The target is dimethyladenosine transferase from Micrococcales.

Target sequence: MTSPTPAPAGPTCVARQIVVDAAPTEVFALLANPHRHHEVDGSGTVKQDVIGPRRLAEGDRFRVSMRMLGIPYAITSTVTRLEDDRAIEWRHPGGHRWRWEFEPTGDGRTRVTETFDHTDSPSWLMRLIKAPERNAEGIEKSLARLQRLFADR

Starting binder sequence: DEELEELLEEFEELEAAKEKFFERFEKARESGDFDEEAMDFYFIEFDRAFVEKKQRLLERLRKILQ

Computed backbone of the complex, before any changes:
């Protein structure tokens, strides 16, 4: 088991990467099904109640029930990029994007990169709530859970 | 003492940040440029951040007063 490490990212992005003991098609299939996102959620806010396709395509929307400090709410995201077995990206109503990238390592495993891209979010809010720092922690937890999920099978 | 004074300053900064957030939030709401899910997200994220910071400050205060 390895720990998530920094990945190259622009000034308005936070990214981490990890190697997962599974082929890209297997890891991609998990992330392409929003009904399974709760299995790897490092934020503690994602619930199992999802409305949307069980296999995402570019332009699809999916709605996730969330809970924060006991307050229920829901978020509808739009898939902005999908490349089979390579990448998935969706845009959050708050303007930021979540991006997952899958690169084969050459030995049957996958290098997974998760990026929080806040380029199109209000910068004053991102700074005030320390979203980049907080999401770096969430990304690290999500990647570690993803690695563990495929290691324990 | 110096630790207590720093802590009290952090409480004042937290309250000032809250005031600044609500000024900007209301301006954003009045503009009509953001949909309801975005506004809900902004409020919830601020509320979470504010509560978490406040709880950390209260915990530090509790330890100083022991």
């Amino acid at each position: 088991m390895t720990s998530p490490t920094p990945a190259p990212a622009g000034p308005t992005c936070v990214a981490r990467q990890i190697v997962v003991d599974a082929a890209p098609t297997e890891v991609f299939a998990l992330l392409a099904n929003p009904h399974r996102h709760h299995e790897v959620d490092g934020s503690g806010t994602v619930k199992q109640d999802v409305i949307g396709p069980r296999r995402l395509a570019e332009g699809d929307r999916f709605r996730v029930s969330m809970r924060m400090l006991g307050i229920p709410y829901a978020i509808t995201s739009t898939v902005t990029r999908l490349e089979d077995d390579r990448a998935i990206e969706w845009r959050h109503p708050g303007g930021h994007r979540w991006r997952w990238e899958f690169e084969p390592t050459g030995d049957g495993r996958t290098r997974v990169t998760e990026t929080f891209d806040h380029t199109d979010s209000p910068s004053w809010l991102m700074r005030l709530i320390k979203a980049p720092e907080r999401n770096a922690e969430g990304i690290e937890k999500s990647l570690a859970r993803l690695q563990r999920l495929f290691a324990d099978r | 003492d110096e630790e207590l004074e720093e802590l009290l300053e952090e409480f004042e900064e937290l309250e000032a940040a809250k005031e600044k957030f609500f000024e900007r939030f209301e301006k954003a709401r009045e503009s009509g440029d953001f949909d309801e899910e975005a506004m809900d997200f902004y409020f919830i994220e601020f509320d979470r951040a504010f509560v978490e910071k406040k709880q950390r400050l209260l915990e530090r205060l509790r330890k100083i007063l022991q």

Every structure and every effect on binding described here comes from computation, not from experiment.

The first mutant carries R48M, in the binder's second helix. The starting design cannot be placed reliably on the target, so R48 has no known partner. Summary for R48M: a predicted setback. The mutant cannot be placed either, so no contact explains why a neutral side chain fares worse than the charged one. The starting design remains the running best.

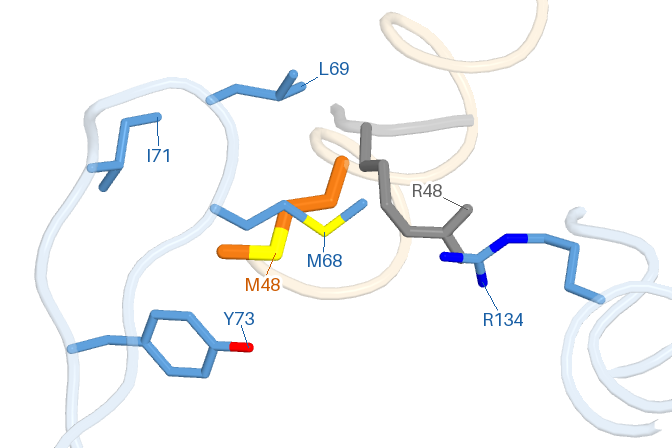
R48M with target M68, L69, I71, Y73 and R134, showing the old side chain in gray, the new one in orange and target residues in blue. The close-ups each come from a single predicted structure, whose polar contacts are dashed; the text follows the consensus of the predictions, so the two can differ.

A38L/F41Y/I44V/D47E changes four second-helix residues with no established contacts, enlarging three and trimming one. According to the prediction, the set makes the binder worse at holding the target. No dependable binding mode emerges, and the loss cannot be assigned to any one mutation.

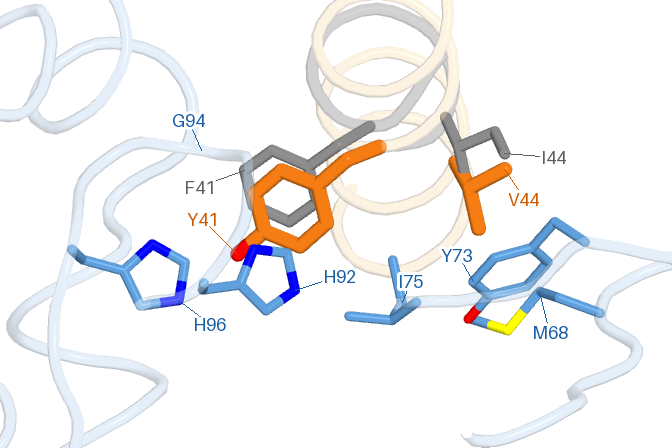
F41Y and I44V with target M68, Y73, I75, H92, G94 and H96.

R24K exchanges one positive side chain for another in the first helix, where R24 has no assigned partner. The substitution is neutral with respect to predicted affinity. Placement stays uncertain, though little change is plausible when the charge and much of the length are preserved. The mutation is not kept.

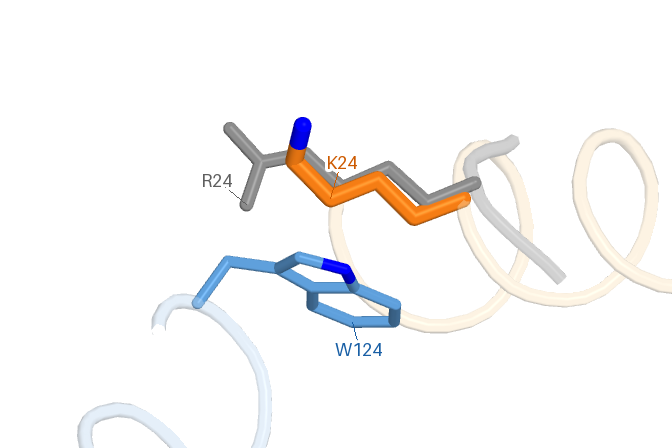
R24K with target W124.

E45D shortens an acidic second-helix residue whose contacts are unresolved. E45D against the running best in predicted binding: advantage to the running best. Aspartate has less reach than glutamate and suits a helix less well, either of which might matter, but there is no trustworthy complex to check this against.

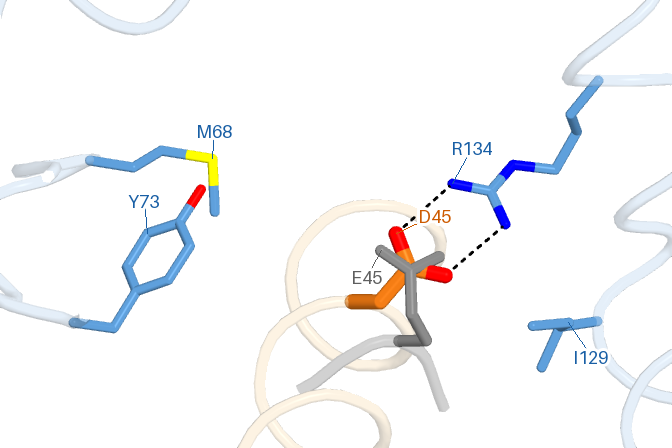
E45D with target M68, Y73, I129 and R134.

E37K/Y42H/R48A/E52D reverses one charge, removes another and shrinks two further side chains, all at second-helix positions without defined partners. Summary for this set: a predicted setback. The binder still has no clear seat on the target, and the four effects cannot be separated.

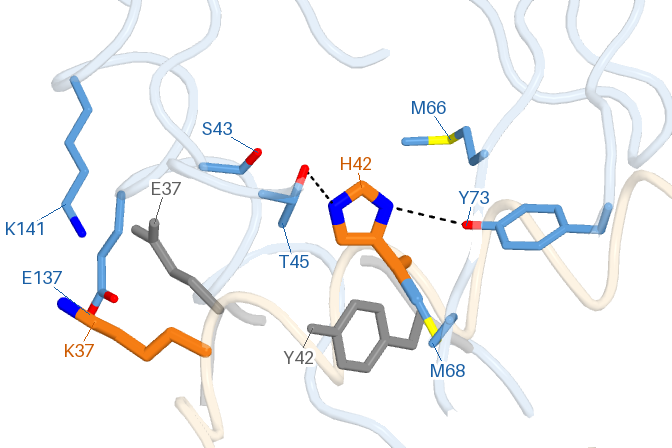
E37K and Y42H, with the old binder laid onto the new pose, and target S43, T45, M66, M68 and Y73.

A38E puts an acid in place of a small second-helix residue with no known contact. According to the prediction, it makes the binder no better or worse at holding the target. E38 only grazes target P93, apparently too lightly to help, and the running best keeps its alanine.

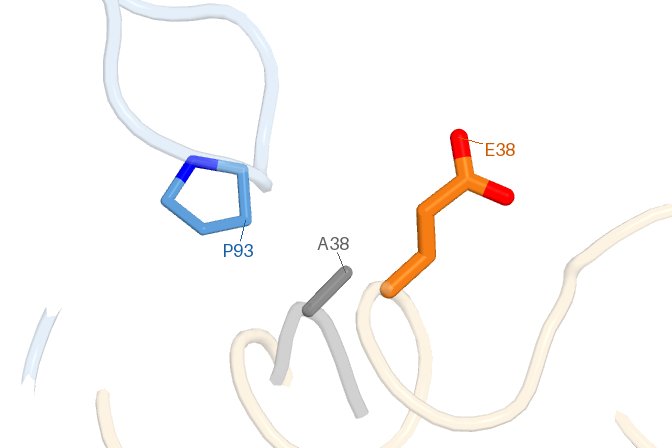
A38E with target P93.

A17D/R24K/I44R/R48V redistributes charge over both helices, again at residues whose partners are undetermined. The combination is neutral with respect to modelled affinity. Its orientation on the target is unsettled, so the mutations could be individually harmless or could offset one another. The starting design stays in place.

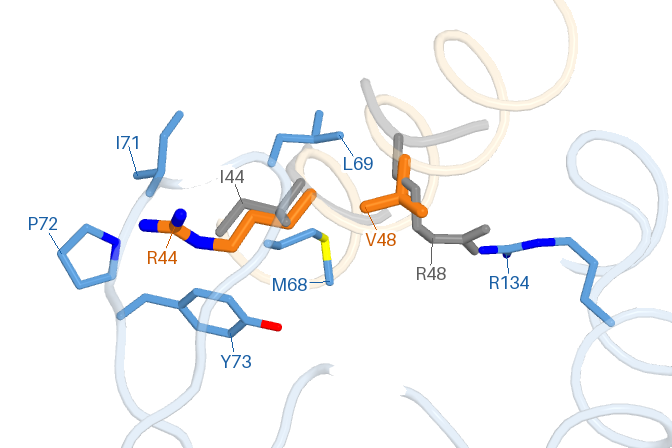
R48V and I44R with target M68, L69, I71, Y73 and R134.

K20E reverses a charge in the first helix, where K20 has no contact that can be trusted. K20E against the running best in predicted binding: a large advantage to the mutant. The binder now takes a defined position, with E20 forming a salt bridge to target R127 and resting against target L128. A lysine here would probably be repelled by R127, whereas glutamate attracts it and still offers a short hydrocarbon stretch to the leucine. This mutant becomes the running best.

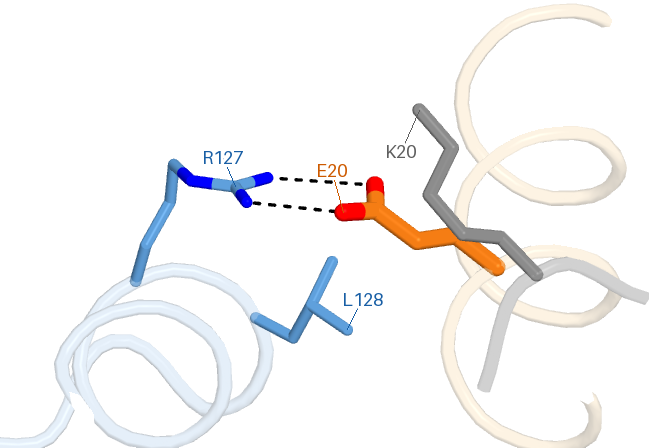
K20E with target R127 and L128.

A49V enlarges a second-helix alanine that only brushes target I129. Summary for A49V: a predicted improvement. V49 lies against target I129, K130 and R134, suggesting that its branched side chain fills space the alanine leaves open. The salt bridge to target R134 also passes from binder E45 to binder E52, so some of the gain may be indirect. A49V is carried forward with K20E.

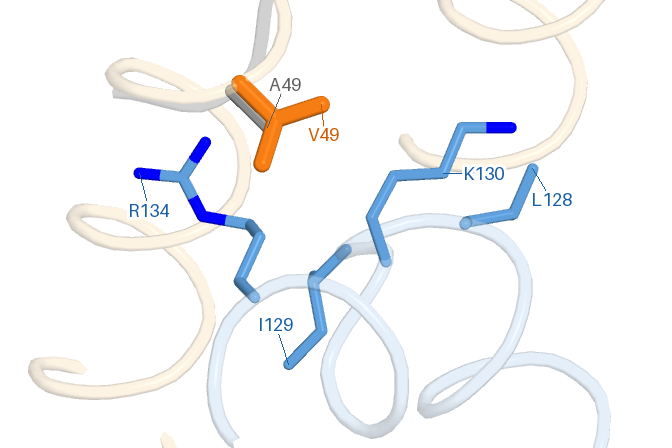
A49V with target L128, I129, K130 and R134.

D1M/A17D/R24K/E45V spans the binder's N-terminus and both helices. D1 has no lasting target contact, A17 skims target L128, R24 lies on target W124 near the like charge of target R127, and E45 sits against target M68 and I129. According to the prediction, the set makes the binder better at holding the target, and all four mutations join the running best.

M1 stays disengaged, D17 meets L128 more fully, and K24 has the same neighbors as the arginine. V45 retains M68 and I129, while binder F41 loses contact with target H96. Valine plausibly suits those two nonpolar partners better than a glutamate that has lost its salt bridge. The added contact at D17 could also contribute, however, and neither mutation is tested alone.

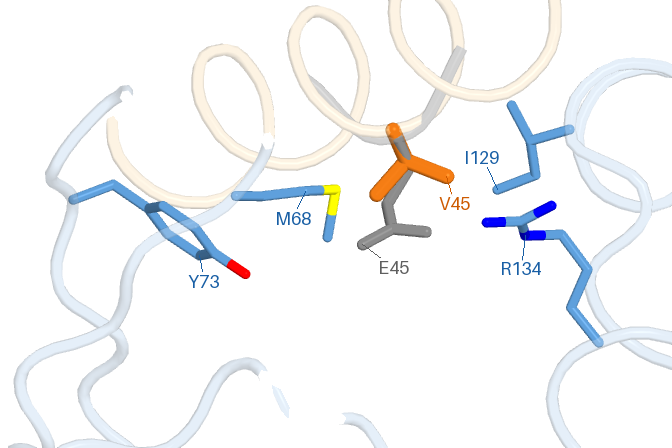
E45V with target M68, Y73, I129 and R134.

E37R reverses a charge in the second helix. E37 forms a salt bridge with target R63, hydrogen-bonds to target T76, including its backbone, and lies against target I75, T76 and P93. The substitution sharply reduces predicted affinity, and the binder no longer docks reliably. Arginine would face a like charge in R63 and could not accept hydrogen bonds as a carboxylate does, which probably undoes the whole polar network. E37 is retained.

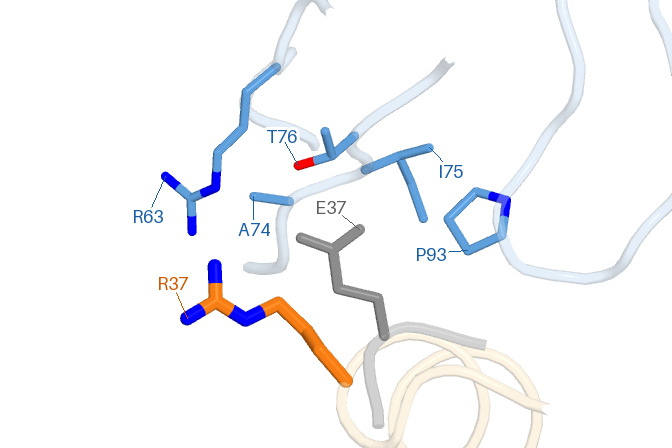
E37R, with the mutant laid onto the earlier design's pose, and target R63, I75, T76 and P93.

E52D shortens the second-helix acid that pairs with target R134. E52D against the running best in predicted binding: a tie. D52 loses the salt bridge and makes only glancing contact with R134. That this costs so little suggests the bridge is a minor contributor, as ion pairs open to water often are. The running best keeps E52.

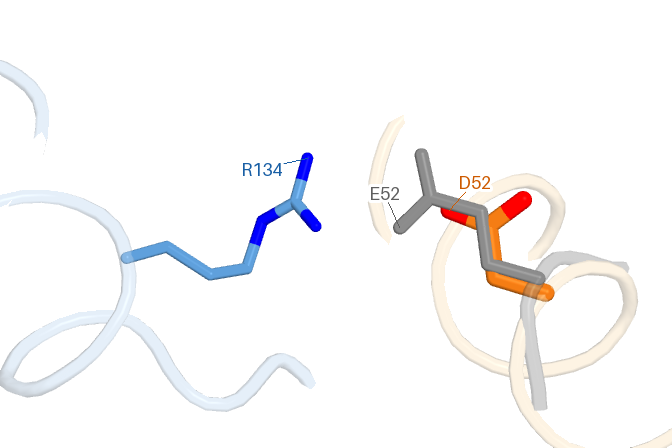
E52D with target R134.

D17Q/D35S/E37T/A38Y alters both helices and the loop between them. D17 rests on target L128, D35 brushes target P93, A38 sits against that same proline, and E37 holds its network around target R63 and T76. Summary for this set: a large predicted setback. The complex loses its defined arrangement. Threonine cannot replace the salt bridge to R63, and tyrosine may be too bulky beside P93, but the share of each mutation is unknown. None is kept.

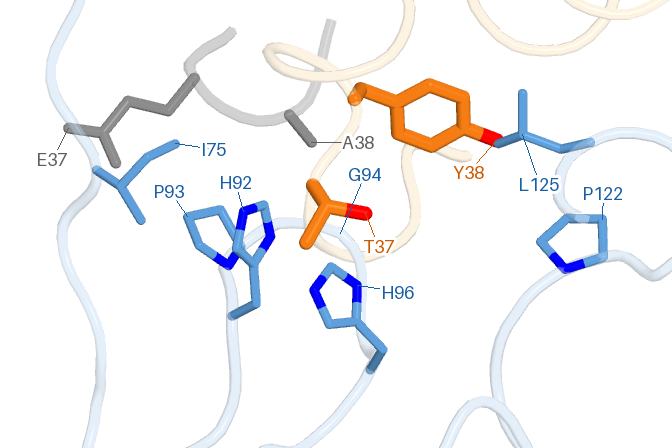
E37T and A38Y, with the mutant laid onto the earlier design's pose, and target I75, H92, P93 and G94.

F21D/F41W/Y42M/F46V replaces four aromatic residues. In the first helix, F21 contacts target L125 and L128. In the second, F41 meets target Y73, I75 and H92, and F46 covers target L128 and I129. Y42 lies against target G94, L125 and I129 and hydrogen-bonds to the G94 backbone. According to the prediction, the set makes the binder worse at holding the target, and it is dropped.

W41 keeps the old partners and adds target G94, H96 and L125. M42, however, touches target P122 and L125 without the hydrogen bond, and D21 and V46 retain only L128. Binder V49 gains contact with that leucine, while binder D17 and E20 lose it, and the salt bridge from E20 to target R127 breaks. Thinner nonpolar coverage and the lost polar links probably outweigh whatever the tryptophan adds, though no mutation is isolated.

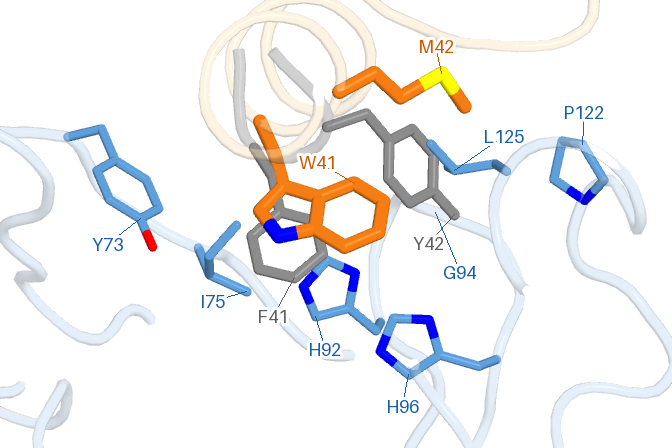
F41W and Y42M with target Y73, I75, H92, G94, H96, P122 and L125.

A38I adds a branched, nonpolar side chain where the binder's alanine meets target P93. The substitution greatly reduces expected affinity, and no convincing placement remains. The fit beside P93 is probably too close for a stiff, bulky group, which agrees with the losses of the sets containing A38L and A38Y. The neutral A38E may differ because glutamate can bend away, or because that earlier design has no settled fit to disturb. A38 stays.

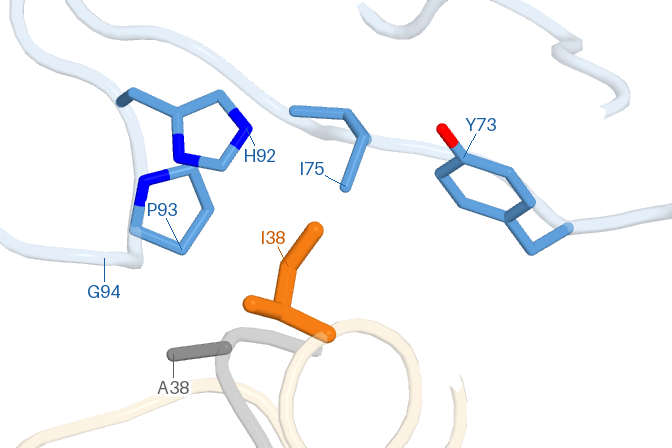
A38I with target Y73, I75, H92, P93 and G94.

K24V removes a positive charge from the first helix, where K24 lies on target W124 and close to the similarly charged target R127. K24V against the running best in predicted binding: a large advantage to the running best. The mutant's position on the target is uncertain, so its contacts offer no explanation. Lysine and arginine can both lay a long chain and a positive charge against a tryptophan ring, and valine can do neither. That loss may outweigh any relief from repulsion by R127.

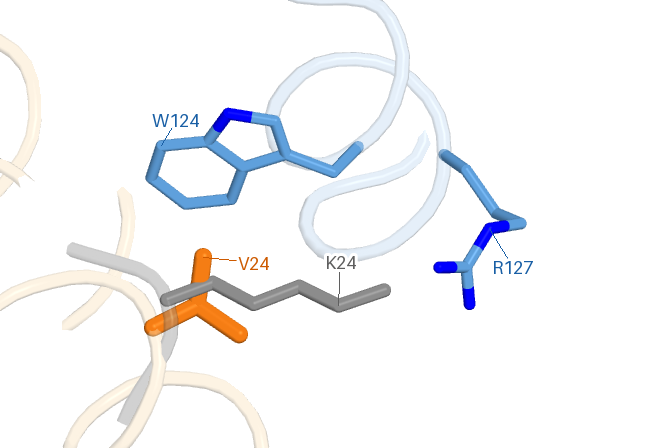
K24V with target W124 and R127.

The best design overall is D1M/A17D/K20E/R24K/E45V/A49V. It is predicted to bind far better than the starting design, with a confidently modelled interface.

Final binder sequence: MEELEELLEEFEELEADKEEFFEKFEKARESGDFDEEAMDFYFIVFDRVFVEKKQRLLERLRKILQ

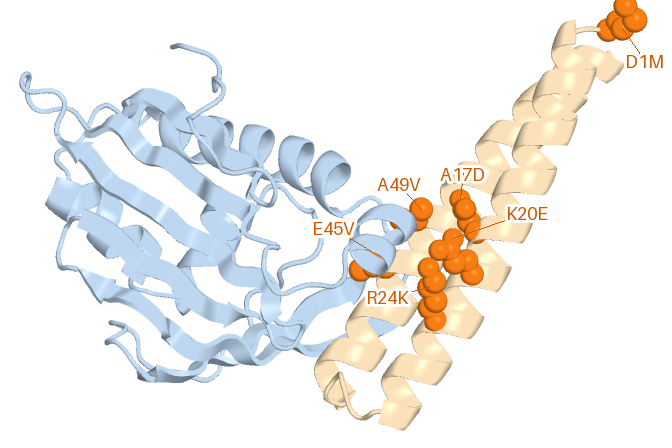
The whole final complex, with the target in pale blue, the binder in pale orange and the side chains that differ from the start as orange spheres.

The predictions favor a binder that combines a broad nonpolar face with acids placed against the target's arginines. The clearest cases are glutamate at binder position 20, facing target R127, and glutamate at 37, facing target R63 and T76. The bridge from binder E52 to target R134 appears less important, since aspartate does about as well without it.

On the nonpolar face, binder F21, Y42 and F46 cover the target helix bearing L125, L128 and I129, with Y42 also bonding to the backbone of target G94. Binder F41 and I44 cover the strand residues around target Y73. The aromatic residues are favored as a group, their individual worth being untested. Valine is preferred to alanine at binder position 49 and is a reasonable choice at 45, although the evidence there comes from a combined mutant. Binder position 24 appears to need lysine or arginine against target W124, and position 38 is safest as alanine against target P93.

The models argue against positive charge at binder positions 20 and 37, a bulky nonpolar residue at 38, a short branched one at 24, and replacing the aromatic residues wholesale.